# Mutations in an antibody Fv designed against a flavin reductase

The target is a flavin reductase from Thermoplasmata.

Target sequence: MDKEALLKVTYGMYIVSSMKGQRMNGLVINTANQVTSKPACVSICINRENLTHEYIRDSGVFSISILKQETPLKFIGRWGFRSGRDIDKFEGTSYKTGKSGAPIVLDNALGYLDLKLLDHLSVGTHTIFVGEIMESEMMEDTAPLTYSYYRNIRGGRSSRYAPTYEE

Starting Fv, numbered sequentially along each chain: VH: EVQLQQSGPELVKPGASVKISCKASGYDFTKYAMHWVKQSHGKSLEWVGYTDSDGGFIGYNQKFKSKATLTLDNSSRTAYMELRSLTSEDSAVYYCVRTAIRGGRTALAYWGQGTTLTVSS VL: DIKMTQSPSSMYASLGERVTITCKASQGIYIFLSWFQQKPGKSPKTLIYRADDLHDGVPSRFSGSGSGQDYSLTISSLEYEDMGIYYCLQNSKEPFTFGAGTKLELK

The predicted pose of the binder on its target:
């Protein structure tokens, strides 16, 4: 396999959030893609070991916050490399509750999608969740953070749980 | 084609235990959660708890946590609810219910035919 | 626990009428609401989940609506087979709780 071709696949940077009862959690992902336009559906890919994976599967709802290009690396570190089993990521975070019931992170977001789960498919260590958009909003007209910009300009690293992880 | 076949009626004495079965067919048993619901005669329905084959999760209504034990047997495609220390208050029809979509607590959709439990002294 | 209050407790309606049954939650439950129909001596049958998602095989004359604490089930044109008791259920917060039911009878 020529891994250089795989490195040319492009991604954004997002916070995916969900809930289970009163508990909330989320994580940084780069693997969000629109699947259909009518109805508007989006897929995300999440490691089966992540707490938010459990929350999405149980509640059937999730949100996607679209990160701005200037998102601080410290913020990405908190949401991408800390476990919600160890810290409450929502403590001190600006968020709202979506129409679905999912929490929506507003910090460093230029917009968000509020989704209800349709189905999922597990492949090895990860699960692809497909959701239908219930509600969306643009909050700021600014450049989104791309994975390329994060890696190549900001000097960021992949989590060992990301599908884009290389040892 | 989704079918949930529950075990037959039970007549038991106070203090005994009973194990109600729910045999599934027409779908991949390992992919969907199973819920249990109690219906007392002339009363509304009460949620007992659930089991999710996809991940091994179990959840209980606290009201039933000391009364009910929920288990699964994937090889026989059967869910079980054991009720212990029976009293007349446990007399009811009990339903197993599969979820509409894959996920533990997403929505109740496919109901078994019910199992009537009568606890009589 | 979240209390689910259904209205009315019973009603009579004629064939072809538009029928609306309501369910009020004691706190916000978002989309986590379902509707069921139960006929005498039968198991409940799921009609609607996630407030407005029609379950497979349910006739399109049934629809759900609502958000927050206030939800409705509507039958656009009543048919003879629609007689029975209707229940709502919230699955937003454990324990999941049902309404007391609405009995729908033919006039």
């Amino acid at each position: 396999m020529d891994k250089e071709a795989l490195l040319k696949v492009t991604y954004g940077m997002y916070i995916v959030s969900s809930m289970k009862g009163q508990r909330m959690n989320g994580l940084v992902i780069n693997t969000a893609n629109q699947v259909t336009s009518k109805p508007a559906c989006v897929s995300i890919c999440i490691n089966r070991e992540n707490l938010t994976h459990e929350y999405i599967r149980d509640s059937g709802v999730f949100s996607i916050s679209i990160l701005k290009q200037e998102t601080p690396l410290k913020f990405i570190g908190r949401w991408g490399f800390r476990s919600g089993r160890d810290i409450d990521k929502f403590e001190g975070t600006s968020y709202k509750t979506g129409k679905s019931g999912a929490p929506i992170v507003l910090d460093n977001a230029l917009g968000y999608l509020d989704l209800k789960l349709l189905d999922h498919l597990s492949v090895g260590t990860h699960t692809i969740f497909v959701g239908e958009i219930m509600e969306s909003e643009m909050m700021e007209d600014t450049a989104p953070l791309t994975y390329s910009y994060y890696r190549n300009i900001r000097g960021g690293r992949s989590s060992r749980y990301a599908p884009t992880y290389e040892e | 084609e989704v079918q949930l076949q529950q075990s037959g009626p039970e007549l038991v004495k106070p203090g005994a235990s009973v194990k109600i079965s729910c045999k599934a067919s027409g779908y991949d048993f390992t992919k969907y959660a199973m819920h249990w619901v109690k219906q007392s005669h002339g009363k509304s329905l009460e949620w007992v708890g659930y089991t999710d084959s996809d991940g091994g999760f179990i959840g209980y209504n606290q009201k039933f946590k000391s009364k009910a034990t929920l288990t699964l047997d994937n090889s026989s495609r059967t869910a079980y609810m054991e009720l212990r220390s029976l009293t007349s208050e446990d007399s009811a029809v009990y339903y197993c219910v599969r979820t509409a979509i894959r996920g533990g607590r997403t929505a109740l959709a496919y109901w078994g035919q019910g199992t009537t439990l009568t606890v009589s002294s | 626990d979240i209390k689910m209050t259904q209205s009315p407790s019973s009603m009579y309606a004629s064939l072809g009428e538009r029928v609306t049954i309501t369910c009020k939650a004691s706190q916000g439950i978002y989309i986590f609401l379902s509707w069921f129909q139960q006929k005498p001596g039968k198991s409940p049958k799921t009609l609607i989940y996630r407030a407005d998602d029609l379950h497979d095989g349910v006739p399109s004359r049934f629809s759900g609506s609502g958000s927050g604490q206030d939800y409705s089930l509507t039958i656009s044109s009543l048919e003879y087979e629609d007689m029975g008791i209707y229940y709502c259920l919230q699955n937003s917060k454990e324990p999941f709780t049902f309404g007391a039911g609405t009995k729908l009878e033919l006039k």

All structures and binding effects described here are computational predictions, not experimental measurements.

## 1. Heavy-chain Gly104 to Ser

With heavy-chain Gly104 mutated to Ser, the candidate is predicted to bind more tightly than the starting design and becomes the parent for subsequent mutations. In CDR-H3, the glycine grazes target Arg57 and Asp58, whereas the serine grazes Arg57, Gly60 and Leu117. Heavy-chain Ile101 now packs against target Leu117 and Leu118, so the benefit may come indirectly, from how the loop sits.

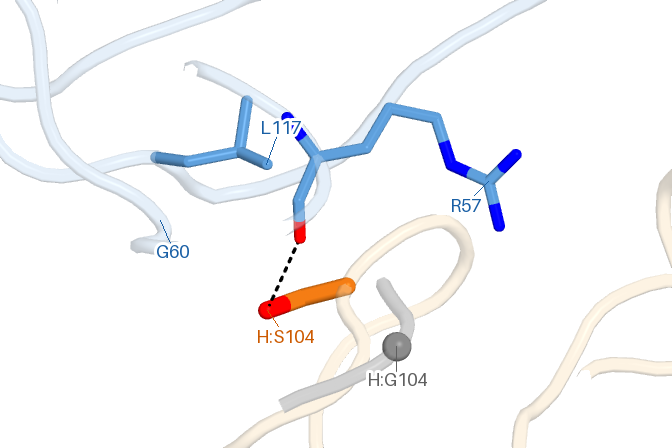
Heavy-chain Gly104 to Ser near target Arg57, Gly60 and Leu117, with the old binder overlaid on the new pose (old side chain gray, new orange, target blue). Throughout, dashed lines are the polar contacts of just the one model drawn; the text goes by what most predictions agree on, which may be fewer bonds.

## 2. Heavy-chain Arg102 to Asn and Gly103 to Asp

Mutating heavy-chain Arg102 to Asn and Gly103 to Asp makes predicted affinity fall sharply. In the parent's CDR-H3, Arg102 forms a salt bridge with target Asp119, rests against His120 and hydrogen-bonds to its backbone. The heavy-chain Gly103 backbone bonds to target Arg57. The candidate cannot be placed reliably and is dropped. Removing a positive charge and adding a negative one near target Asp119 is a plausible cause.

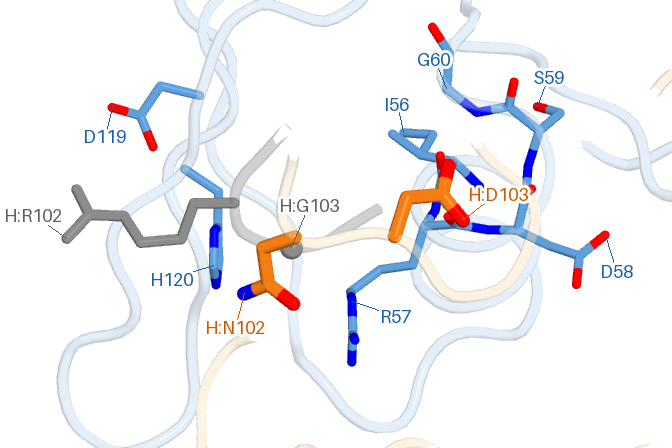
Heavy-chain Arg102 to Asn and Gly103 to Asp, overlaid on the parent's pose near target Arg57, Asp58, Asp119 and His120.

## 3. Light-chain Ile31 to Met and Ser92 to Ala

Light-chain Ile31 to Met with Ser92 to Ala is predicted to be severely damaging, and the parent stays. Ile31 in CDR-L1 lies against target Ser100 and Met134, while Ser92 in CDR-L3 only brushes target Gly21. The candidate's binding geometry is uncertain. Flexible methionine may replace the compact, branched isoleucine poorly, although the two mutations are not separated.

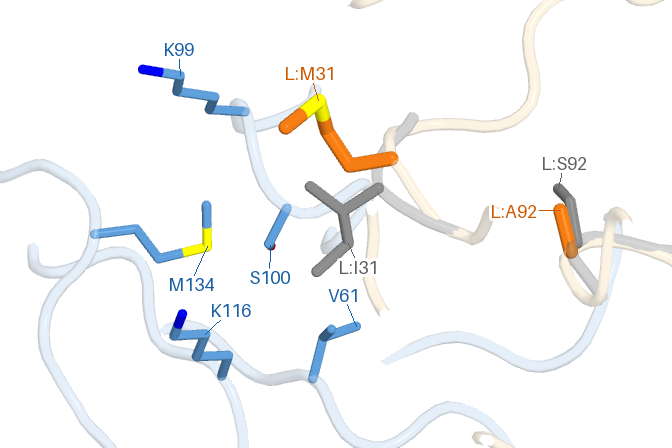
Light-chain Ile31 to Met and Ser92 to Ala, overlaid on the parent's pose with target Val61, Ser100 and Met134.

## 4. Heavy-chain Ile101 to Ala and light-chain Tyr30 to Arg

The candidate combining heavy-chain Ile101 to Ala and light-chain Tyr30 to Arg is predicted to bind much more weakly and is discarded. In the parent, the isoleucine meets target Leu117 and Leu118, and the CDR-L1 tyrosine covers target Thr97 and Gly101. No dependable arrangement emerges for the candidate. Lost hydrophobic surface, the added charge or both could be responsible.

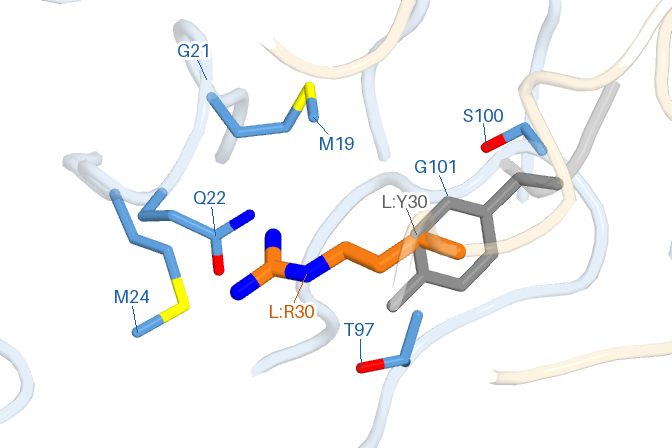
Light-chain Tyr30 to Arg, shown with target Met19, Gln22, Thr97 and Gly101.

## 5. Heavy-chain Gly103 to Ala and light-chain Tyr30 to Gly

When heavy-chain Gly103 to Ala accompanies light-chain Tyr30 to Gly, the modelled interface improves, and both are carried forward. The alanine lightly contacts target Arg57 through Gly60 and Leu117. The backbone hydrogen bond to target Arg57 passes from heavy-chain position 103 to Arg102, and heavy-chain Ile101 loses its packing against the target leucines.

Light-chain Gly30 gives up the tyrosine's packing and merely skims target Lys99 through Gly101, but neighbouring light-chain Ile31 gains a backbone-to-backbone hydrogen bond with target Ser100. Removing the ring may let CDR-L1 settle closer, though neither mutation can be credited alone.

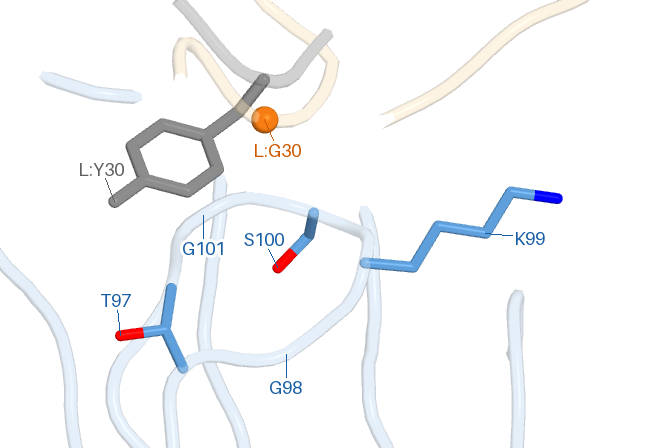
Light-chain Tyr30 to Gly beside target Thr97 through Gly101.

## 6. Heavy-chain Ala103 to Glu and light-chain Gly30 to Phe

With heavy-chain Ala103 to Glu and light-chain Gly30 to Phe, the modelled interface deteriorates greatly, so neither is kept. Both small parent residues make only glancing contacts, and the candidate has no trustworthy placement. The larger side chains may crowd the interface, and the glutamate could also be repelled by target Asp58 or Asp119.

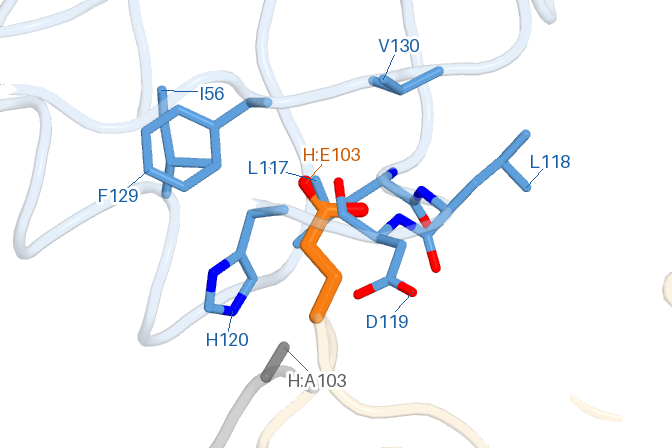
Heavy-chain Ala103 to Glu, overlaid on the parent's pose near target Ile56 and Leu117 through His120.

## 7. Light-chain Ile31 to Glu and Arg50 to Asn

Light-chain Ile31 to Glu and Arg50 to Asn together lower predicted affinity steeply, leaving the parent in place. Besides its backbone bond, the isoleucine nestles against target Val61, Ser100 and Met134. The arginine, in CDR-L2, lies along target Lys116 and hydrogen-bonds to the Leu117 backbone. The new contacts cannot be assigned with confidence, but a carboxylate probably suits this largely nonpolar patch poorly, and asparagine may lack the arginine's reach.

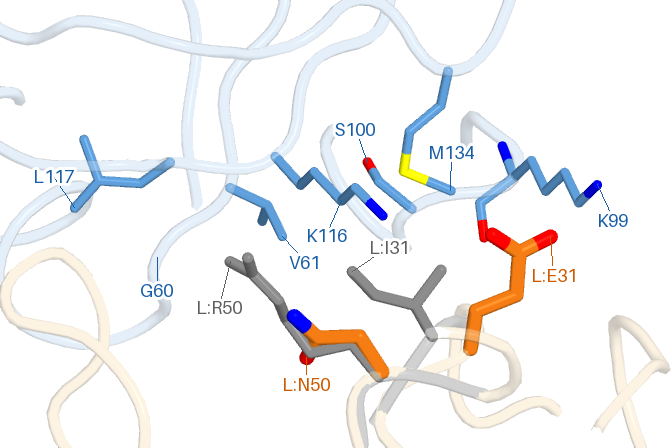
Light-chain Ile31 to Glu and Arg50 to Asn, overlaid on the parent's pose near target Val61, Lys116, Leu117 and Met134.

## 8. Light-chain Gly30 to Asp

On its own, light-chain Gly30 to Asp is predicted to be highly damaging and is not retained. The glycine sits lightly against the target loop from Lys99 to Gly101, whereas the aspartate leaves the complex without a reliable model. Nearby target Lys99 evidently does not make an acid favourable. Since tyrosine fits here in the starting design, charge or backbone geometry seems a likelier cause than size alone.

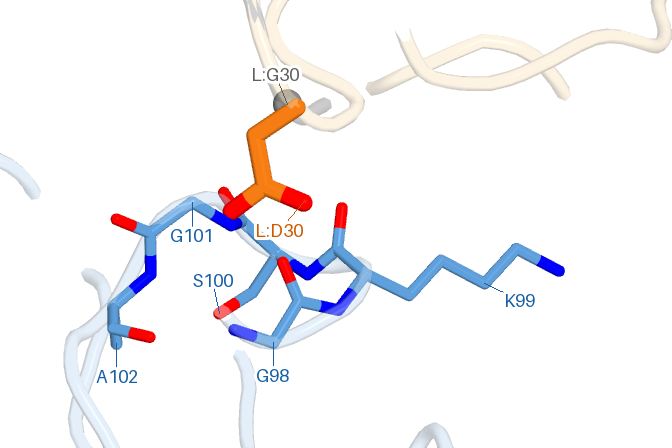
Light-chain Gly30 to Asp, overlaid on the parent's pose beside target Gly98 through Ala102.

## 9. Heavy-chain Thr106 to Gly and light-chain Lys93 to Glu

After mutation of heavy-chain Thr106 to Gly and light-chain Lys93 to Glu, predicted affinity rises, making this candidate the parent. The CDR-H3 threonine only brushes target Ser59, and the glycine makes no persistent contact. In CDR-L3, the lysine's marginal contact with target Gln22 gives way to a hydrogen bond from the glutamate. A carboxylate is a good acceptor for a glutamine amide, which may explain the gain, although added freedom in CDR-H3 could also contribute.

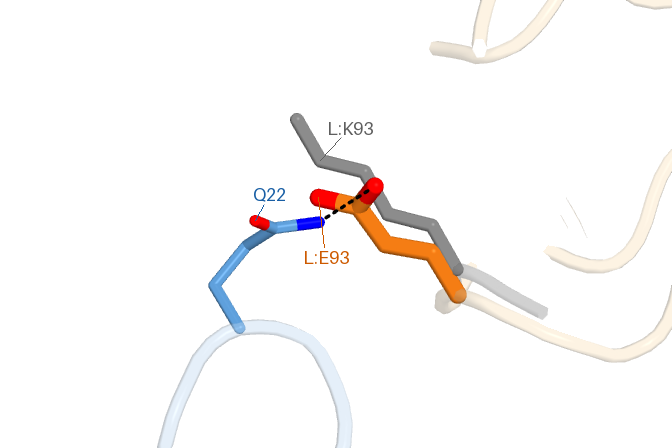
Light-chain Lys93 to Glu beside target Gln22.

## 10. Heavy-chain Ile101 to Phe and Ser104 to His

Carrying heavy-chain Ile101 to Phe and Ser104 to His, this candidate is predicted to bind far more weakly and is set aside. The isoleucine grazes target Leu117, and the phenylalanine is similarly loose against Gly60, Leu117 and Leu118. The histidine preserves the serine's backbone bond with target Arg57 and its packing against Asp58. Elsewhere, heavy-chain Phe57 loses its packing with target Glu54, while light-chain Arg50 gains a hydrogen bond to the target Gly60 backbone. These modest shifts do not explain so large a loss.

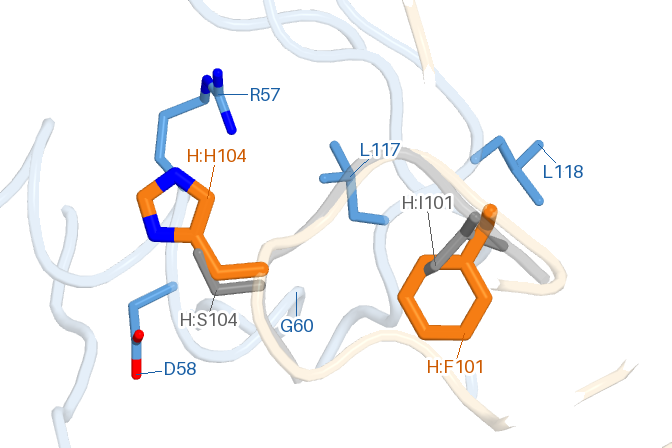
Heavy-chain Ser104 to His and Ile101 to Phe near target Arg57, Asp58, Leu117 and Leu118.

## 11. Heavy-chain Arg105 to Pro and light-chain Gly30 to Phe

Pairing heavy-chain Arg105 to Pro with light-chain Gly30 to Phe makes the modelled interface deteriorate markedly, and the parent is retained. The CDR-H3 arginine holds target Asp58 through a salt bridge and a backbone-to-backbone hydrogen bond. Proline, with neither a charge nor a backbone NH, keeps only packing there.

The phenylalanine does rest against target Thr97, Ser100 and Gly101, but light-chain Ile31 loses its backbone bond with target Ser100 and its packing against Val61. Heavy-chain Asp54 also loses its backbone bond to target Arg57. Together these losses appear to outweigh the ring's contacts and a new bond from light-chain Arg50 to target Gly60.

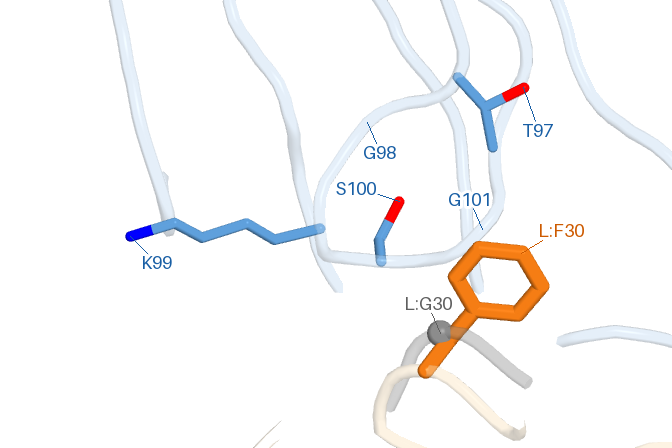
Light-chain Gly30 to Phe beside target Thr97 through Gly101.

## 12. Heavy-chain Tyr50 to Asp and Ser104 to Gly

For heavy-chain Tyr50 to Asp with Ser104 to Gly, predicted affinity falls, and the pair is dropped. The CDR-H2 tyrosine just reaches target Asp58, whereas the aspartate makes no lasting contact. The glycine trades the serine's backbone bond with target Arg57 and packing against Asp58 for light contacts, and heavy-chain Asp54 loses its backbone bond to target Arg57. Repulsion from target Asp58, a looser CDR-H3 or both may be involved.

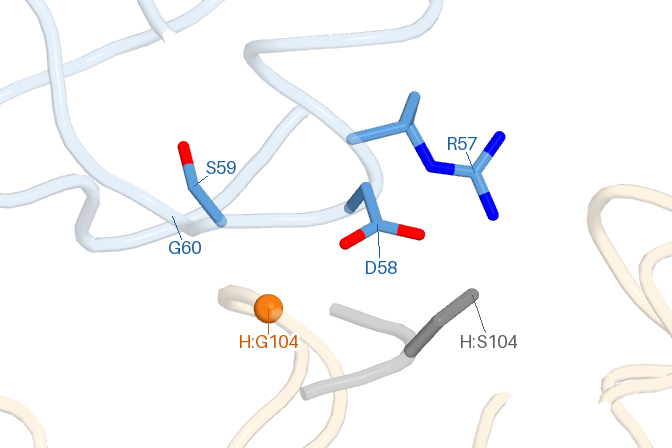
Heavy-chain Ser104 to Gly near target Arg57 through Gly60, with the old binder overlaid on the new pose.

## 13. Heavy-chain Arg102 to His

The single mutation of heavy-chain Arg102 to His is predicted to be strongly damaging, so the arginine stays. The histidine still lies against target His120 and hydrogen-bonds to both it and Asp119. However, the salt bridge with target Asp119 disappears, as do the bonds to Arg57 and to the His120 backbone. Histidine is shorter and mostly neutral, which suggests that this site depends on arginine's charge and reach.

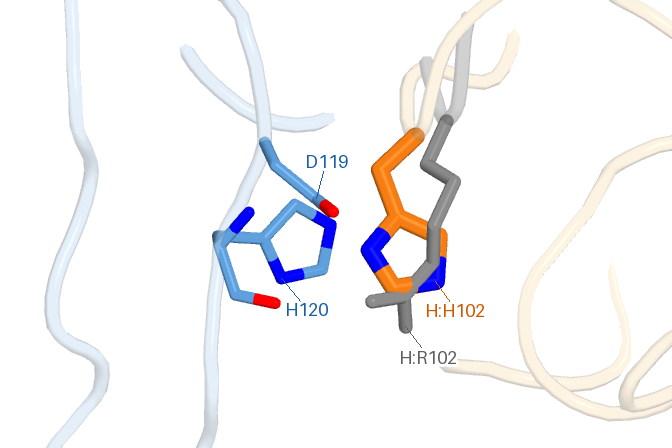
Heavy-chain Arg102 to His beside target Asp119 and His120.

## 14. Heavy-chain Ser104 to Gly and light-chain Ser92 to Phe

Heavy-chain Ser104 to Gly with light-chain Ser92 to Phe is predicted to be advantageous, and both are kept. Where the light-chain serine scarcely reaches target Met19 and Gly21, the phenylalanine packs against both. The glycine loses packing with target Asp58 but retains the backbone bond with Arg57. In addition, heavy-chain Tyr50 gains a hydrogen bond to target Asp58, and heavy-chain Phe57 settles against target Arg57 and Asp58. Burying an aromatic ring against methionine is a plausible source of the gain, although that mutation is never tested alone.

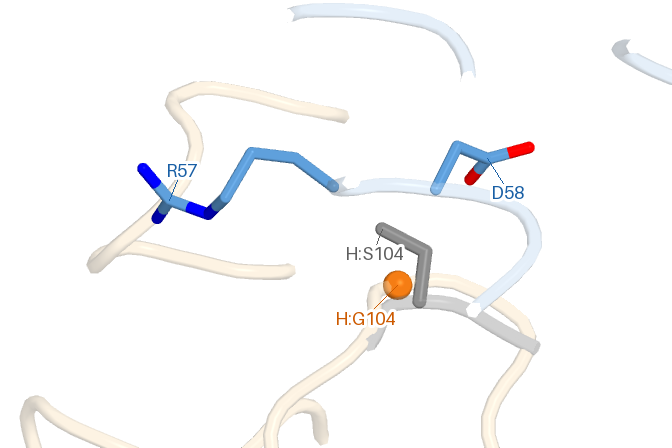
Heavy-chain Ser104 to Gly beside target Arg57 and Asp58.

## Final design and what the predictions favour

Candidate 14 is the best overall and is predicted to bind much more tightly than the starting Fv. It carries heavy-chain Gly103 to Ala and Thr106 to Gly, with light-chain Tyr30 to Gly, Ser92 to Phe and Lys93 to Glu. Heavy-chain position 104 has returned to glycine.

Final Fv: VH: EVQLQQSGPELVKPGASVKISCKASGYDFTKYAMHWVKQSHGKSLEWVGYTDSDGGFIGYNQKFKSKATLTLDNSSRTAYMELRSLTSEDSAVYYCVRTAIRAGRGALAYWGQGTTLTVSS VL: DIKMTQSPSSMYASLGERVTITCKASQGIGIFLSWFQQKPGKSPKTLIYRADDLHDGVPSRFSGSGSGQDYSLTISSLEYEDMGIYYCLQNFEEPFTFGAGTKLELK

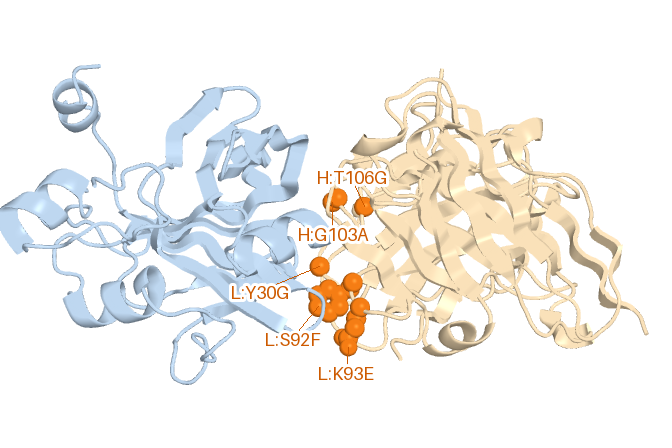
The final complex, with the target pale blue, the binder pale orange and side chains that differ from the start as orange spheres.

In the heavy chain, the confidently modelled final interface favours long, positive side chains facing target aspartates: Arg102 for Asp119 and Arg105 for Asp58. Aromatic heavy-chain Tyr50 and Phe57 also engage target Asp58, while heavy-chain Asp54 forms a salt bridge with target Arg57. The favoured candidates keep heavy-chain positions 103, 104 and 106 small.

In the light chain, the predictions favour hydrophobic Ile31, Phe32 and Phe92 over the target surface formed by Met19, Val61 and Met134, together with glycine at light-chain position 30. Polar support comes from light-chain Arg50, Asp53 and Glu93, which meet the target's Leu117 backbone, Lys116 and Gln22, respectively.

The clearest mutations to avoid, each predicted to be damaging alone, are heavy-chain Arg102 to His and light-chain Gly30 to Asp. On the weaker evidence of paired mutations, the predictions also disfavour acids at heavy-chain positions 50 and 103, proline at heavy-chain position 105, bulky rings at heavy-chain positions 101 and 104, and replacement of light-chain Ile31 or Arg50.